Side-chain swaps in a minibinder against a Bacillota head decoration protein

The starting design is a 73-residue minibinder that lays two helices and an acidic N-terminal loop against its target, a head decoration protein from Bacillota. All structures and binding outcomes here are computed predictions, not measurements.

Target sequence: MPYVKAIEKFQRANFLASSKVQAFTYLVSDVGVTPDANGKKIVKAGTILPTNDATAVGILYTDVDVTNGPQPGSLIVEAYVLEARLHTAPEDAAKTALKEIKFR

Starting binder sequence: SDSDDDDDGEVSISELEKVLKDQKEQLKELIRELKENGEKMSKEKREWIKRLIKFLKKLIKETEEELRRRRAS

On the binder's first helix, Q23 and Q26 hydrogen-bond to the backbone of target T25, while L16, V19 and L30 rest against target L27, P72 and F24, respectively. On the second helix, W48 lies across target V57 and residues 98 to 100, R51 bonds to the target backbone, and F55 sits among target Y26, P50, V57 and L75. Each variant is built on the best design so far, the incumbent, and compared with it. Swaps always name binder residues.

The first variant combines K18Y, D22T, F55V and L59V, and gives a predicted loss. Valine at 55 keeps target V57 but cannot reach Y26, P50 or L75 as the ring does. Binder V59 still meets target Y26, binder T22 only grazes target T25, and position 18 has no lasting contact either way. Binder V11 also loses target P72, and binder K45 its salt bridge to target E100. The missing ring is a plausible cause, though it is not tested alone.

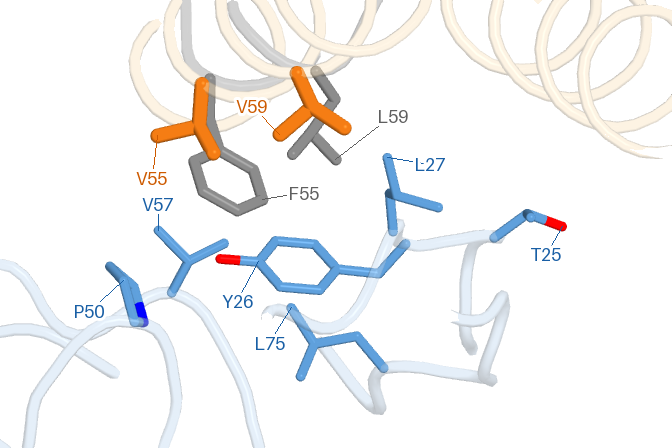
F55V and L59V near target Y26, P50, V57 and L75, with old side chains gray, new ones orange and target residues blue. Only one of the repeated predictions is pictured each time, with dashes for its possible hydrogen bonds; the text counts only contacts that most of the models share.

With E10R, E15R, R51K and F55Y, the design is far less likely to bind, by the model. It cannot be placed reliably on the target, so there are no new contacts to read. In the incumbent, E10 and E15 have little contact, whereas R51 bonds to the backbone of target A56 and A97 and F55 occupies a largely nonpolar pocket. Tyrosine's hydroxyl may be hard to bury there.

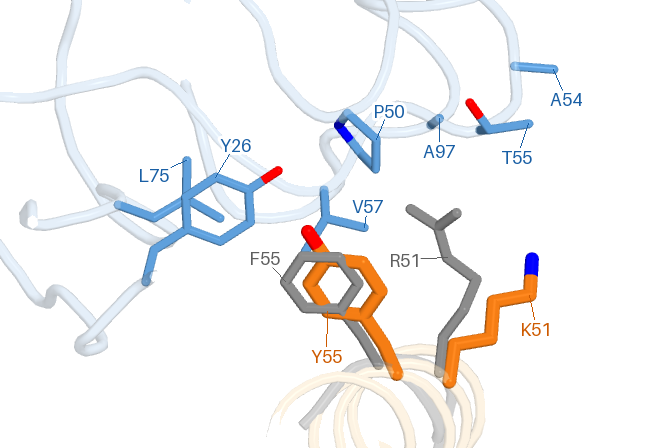
F55Y and R51K laid onto the earlier design's pose, beside target Y26, P50, V57, L75 and A97.

L16A, V19G and F55Y together are strongly disfavored by the calculation. Again no dependable placement emerges. The recurrence of F55Y casts suspicion on it, but the other swaps could suffice: they cut back side chains that cover target L27, T25 and P72, and glycine tends to destabilize a helix.

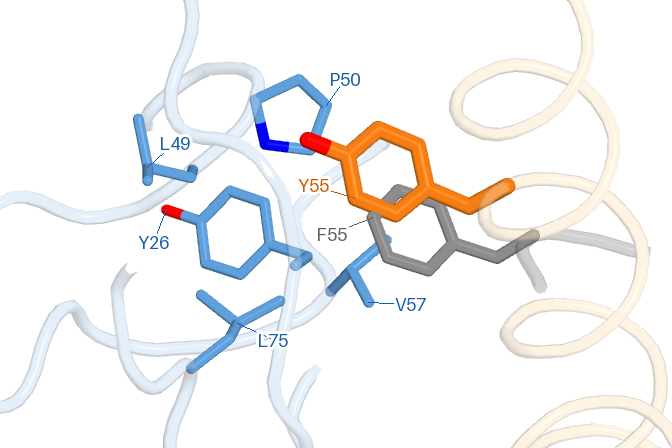
F55Y among target Y26, L49, P50, V57 and L75.

E66Y, on its own, brings a large predicted gain and becomes the incumbent. Near the end of the second helix, the original glutamate lies against target L27. Tyrosine keeps that contact and extends to target P70. An aromatic ring probably suits this leucine and proline surface better than a carboxylate, which prefers to stay in water.

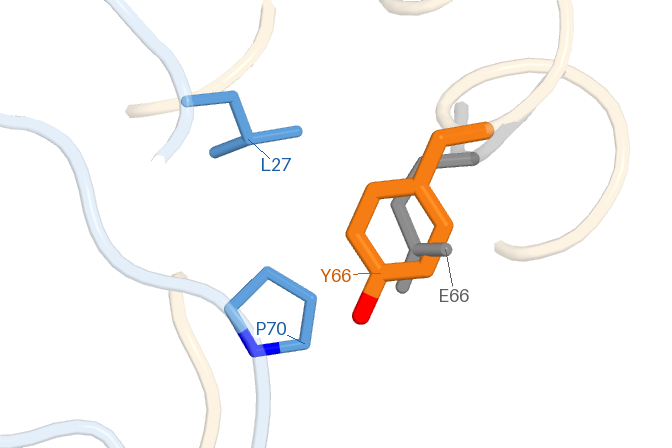
E66Y beside target L27 and P70.

The variant with E10R, E15N, N37E and L56M is favored by the calculation, and all four swaps carry forward. Binder M56 meets target F24 as leucine did, position 10 still only skims target N68 and Q71, and positions 15 and 37 hold no steady contact. In the loop, binder D8 gives up a backbone hydrogen bond to target N68 but also leaves the like charge of target D65. Less repulsion may help, although the contacts single out no swap.

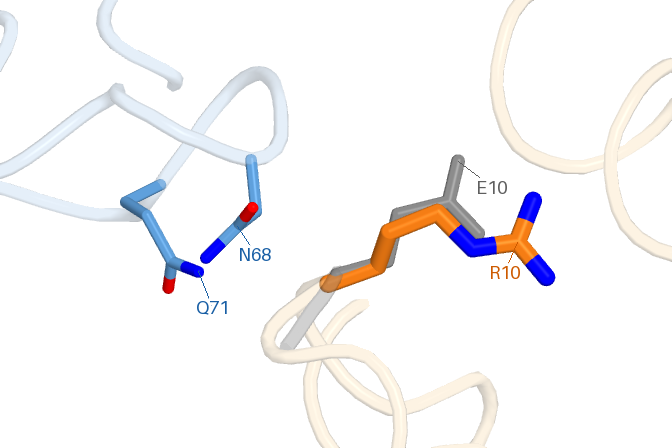
E10R near target N68 and Q71.

Adding D5L, K28R and K45R makes the design more likely to bind, by the model, and this variant takes over as incumbent. On the second helix, lysine at 45 pairs with target E100, while arginine bridges both E78 and E100. Its broad charged group suits neighboring carboxylates and may account for the gain, though other things change too. Binder L5 brushes target Q71, binder R10 settles against target N68, and binder L52 regains a starting contact with target V77. Position 28 stays out of the interface.

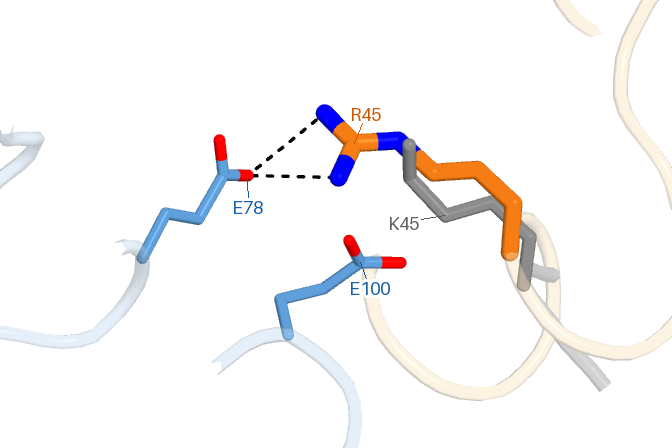
K45R with target E78 and E100.

R51K alone leaves the prediction about level, and the incumbent stays. Arginine hydrogen-bonds to the backbone of target T55, A56 and A97, and lysine keeps only the bond to A56. The full network therefore seems dispensable, at least when a long, positive side chain remains there.

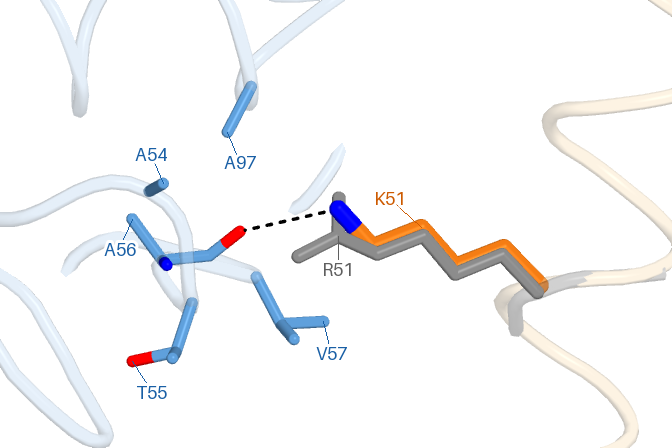
R51K beside target A54, T55, A56, V57 and A97.

The single swap W48M gives a predicted loss. Tryptophan covers target V57, K99 and E100, whereas methionine lies against E78 and E100. One helical turn away, binder R51 also loses its bonds to the target backbone. The broad, rigid ring appears both to supply packing and to hold this part of the second helix in position.

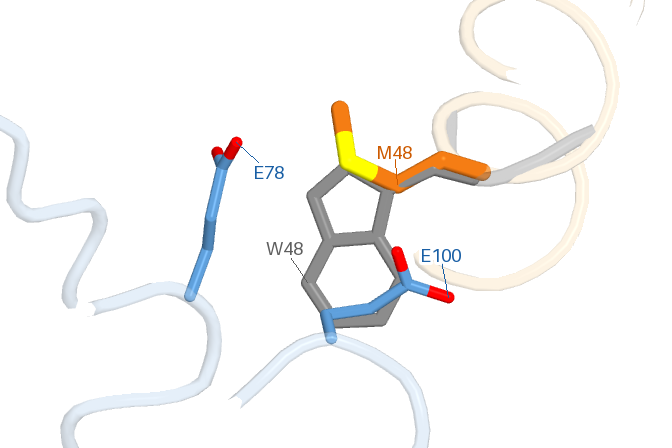
W48M near target E78 and E100, with the old binder laid onto the new pose.

D22E is neither favored nor disfavored by the calculation, and is not kept. Aspartate on the first helix hardly reaches target T25, while the longer glutamate forms a hydrogen bond with it. Such a bond may do little more than replace bonds that both partners would make with water.

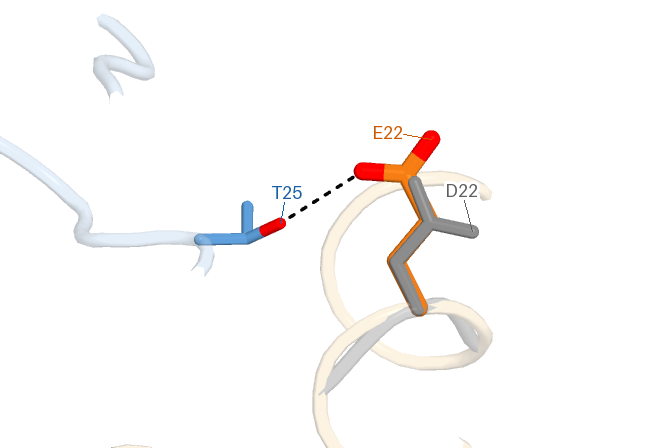
D22E next to target T25.

A variant carrying N15L, R51Y and F55W is less likely to bind, by the model. Despite its size, tryptophan at 55 retains only target V57 and loses Y26, P50 and L75, which suggests that it fits the pocket poorly. Binder Y51 leans on target V57 and bonds only to the backbone of A56, and binder G9 loses its hydrogen bond to target Q71. New packing between binder L15 and target P72 does not rescue the combination.

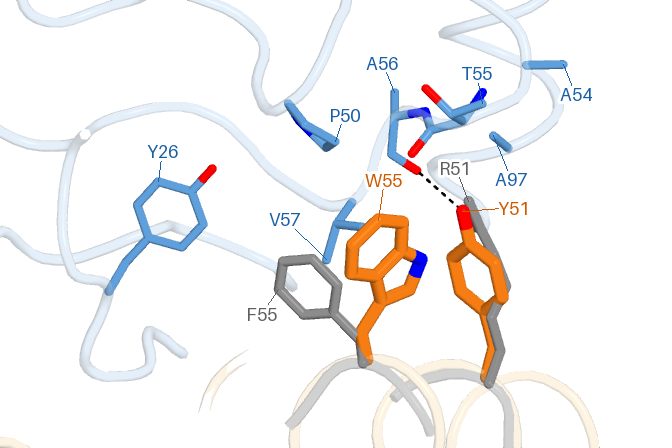
F55W and R51Y with target Y26, P50, T55, A56, V57 and A97.

D7P, E29D, E39G and L52N produce no clear predicted change, so the incumbent stands. Asparagine at 52 keeps target F24 but lets go of V77. Binder W48 picks up target V77 and E78 while losing K99, which may compensate. Positions 7 and 39 have no steady contact, and position 29 loses only a faint touch on target M1.

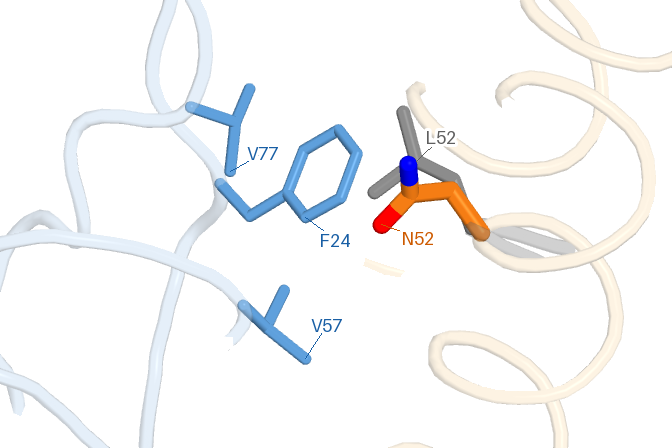
L52N among target F24, V57 and V77.

The combination of S3D, D22E, L52N and K58A is about as likely to bind as the incumbent, by the model, and is set aside. Binder N52 again loses target V77 while binder W48 gains it, and binder E22 again bonds to target T25. Positions 3 and 58 remain clear of the target. Seeing L52N tolerated in two settings suggests that leucine is not essential there.

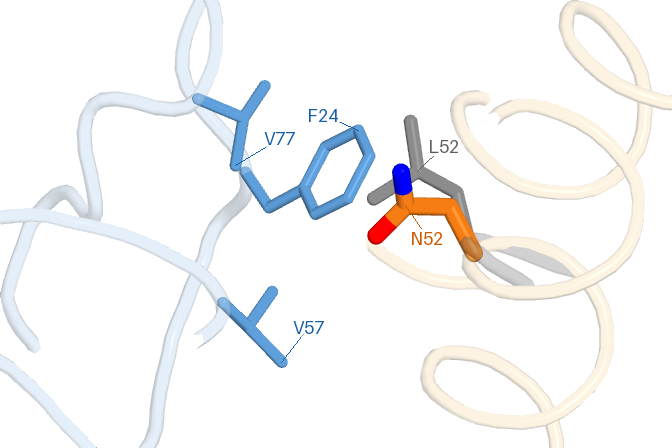
L52N in this variant, with target F24, V57 and V77.

L59A gives neither a predicted gain nor a loss, and leucine is retained. Even alanine reaches target Y26 from this spot on the second helix. The helix presumably runs close enough that the outer atoms of leucine add little. This also makes L59V a less likely cause of the first variant's loss.

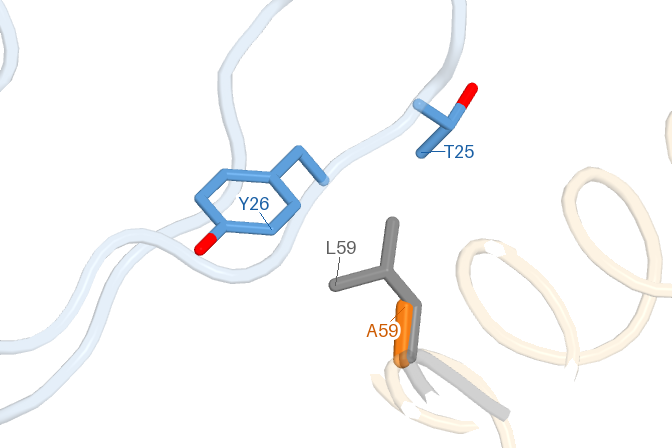
L59A beside target T25 and Y26.

The calculation is indifferent to E29Y, which is not carried forward. Glutamate only brushes target M1, while tyrosine bonds to its backbone and lies against both M1 and P2. These residues form the target's N-terminus, and contacts with a potentially mobile chain end may be worth little.

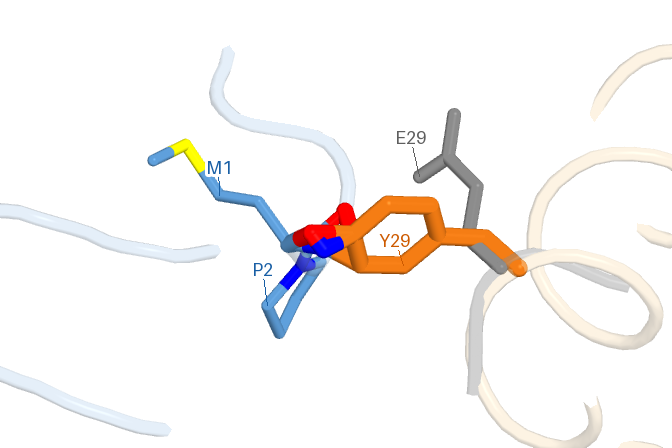
E29Y near target M1 and P2.

V19H, E29M, W48V and R51Y bring a large predicted loss. Valine at 48 keeps only target K99, giving up V57 and E100, in line with the earlier cost of removing tryptophan. Binder Y51 meets target V57 and bonds to the backbone of T55, but no longer to A56 or A97. Histidine at 19 keeps target T25 and P72 and adds Y26, and binder M29 makes no lasting contact. W48V is the leading suspect, but the others may contribute.

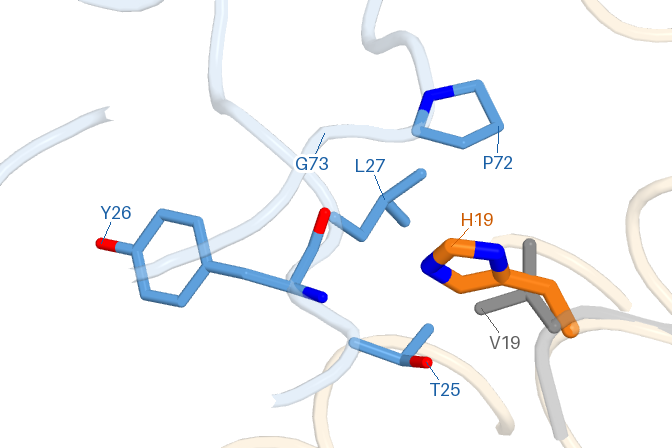
V19H among target T25, Y26, L27, P72 and G73.

Together, R45A, R51K, F55S and L59E are disfavored by the calculation. Alanine at 45 removes the salt bridges to target E78 and E100, and serine at 55 touches only V57 of the target pocket. Binder K51 is left with glancing contacts, while binder E59 still lies against target Y26. Since R51K alone is neutral, the lost ring and charge pairing are likelier causes, though a carboxylate at 59 may also cost something.

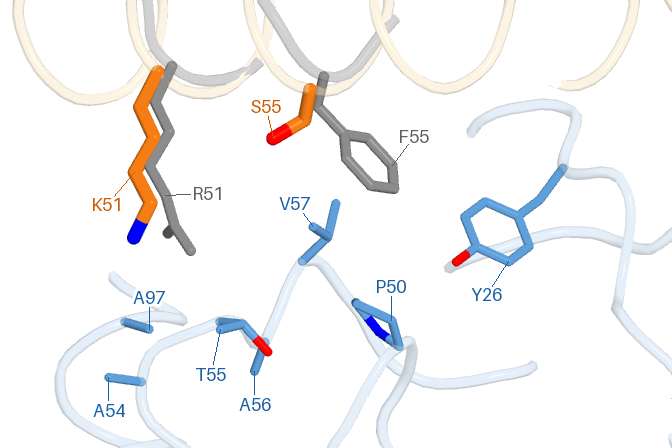
R51K and F55S near target Y26, P50, A54, A56, V57 and A97.

With D8E, N15D, L16D and E29Q, the design is much less likely to bind, by the model. None of the new side chains holds a steady contact, and of the old ones only L16 was firmly engaged, against target L27. The binder's loop also lets go, as G9, R10 and V11 lose target Q71, N68 and P72. Placing acids beside a nonpolar patch plausibly loosens this whole end of the interface, although no swap is isolated.

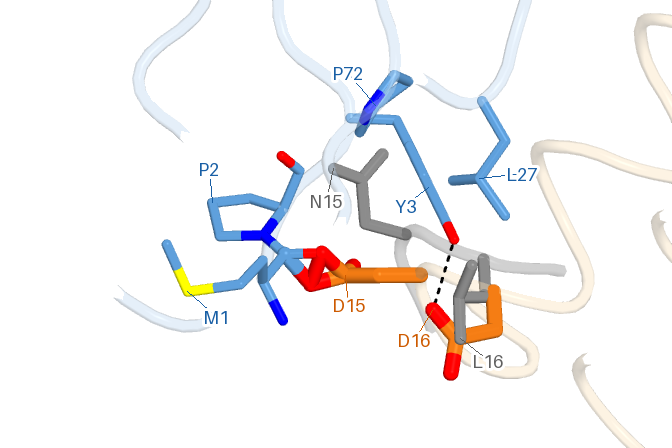
N15D and L16D with target M1, P2, Y3, L27 and P72.

The best design overall is the incumbent formed by E66Y, then E10R, E15N, N37E and L56M, then D5L, K28R and K45R. It shows a large predicted gain over the start, and its interface is modelled with confidence.

Final binder sequence: SDSDLDDDGRVSISNLEKVLKDQKEQLRELIRELKEEGEKMSKERREWIKRLIKFMKKLIKETEEYLRRRRAS

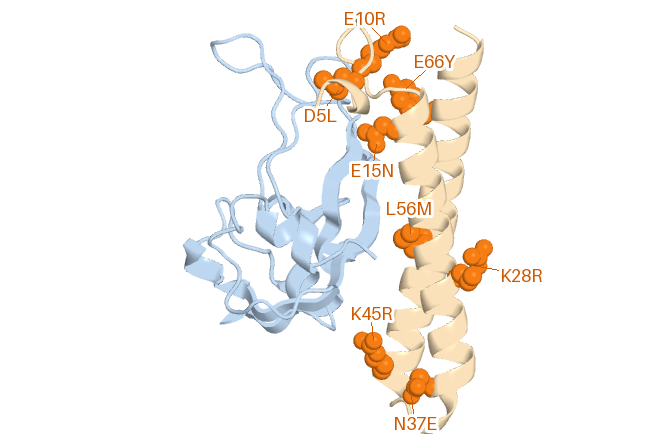
The final complex, with the target pale blue, the binder pale orange and side chains that differ from the start as orange spheres.

The predictions favor a binder with aromatic side chains spaced along its second helix. Single swaps support tyrosine at 66, against target L27 and P70, and tryptophan at 48, across target V57, K99 and E100. Phenylalanine appears preferred at 55, among target Y26, P50, V57 and L75: every variant with valine, serine, tyrosine or tryptophan there fares worse, though each carries other swaps. Arginine at 45, facing target E78 and E100, is likewise supported only in combination.

On the first helix, the favored designs keep nonpolar L16 and V19 against target L27 and P72, with the preceding loop held alongside. They also keep binder Q23 and Q26 bonded to target T25 and binder L30 on target F24, though these positions are never varied. Lysine at 51, asparagine at 52 and alanine at 59 are tolerated, and extra hydrogen bonds from 22 or 29 bring no predicted benefit. The calculations argue against shrinking W48, replacing F55, or putting acidic side chains at 15 and 16 together.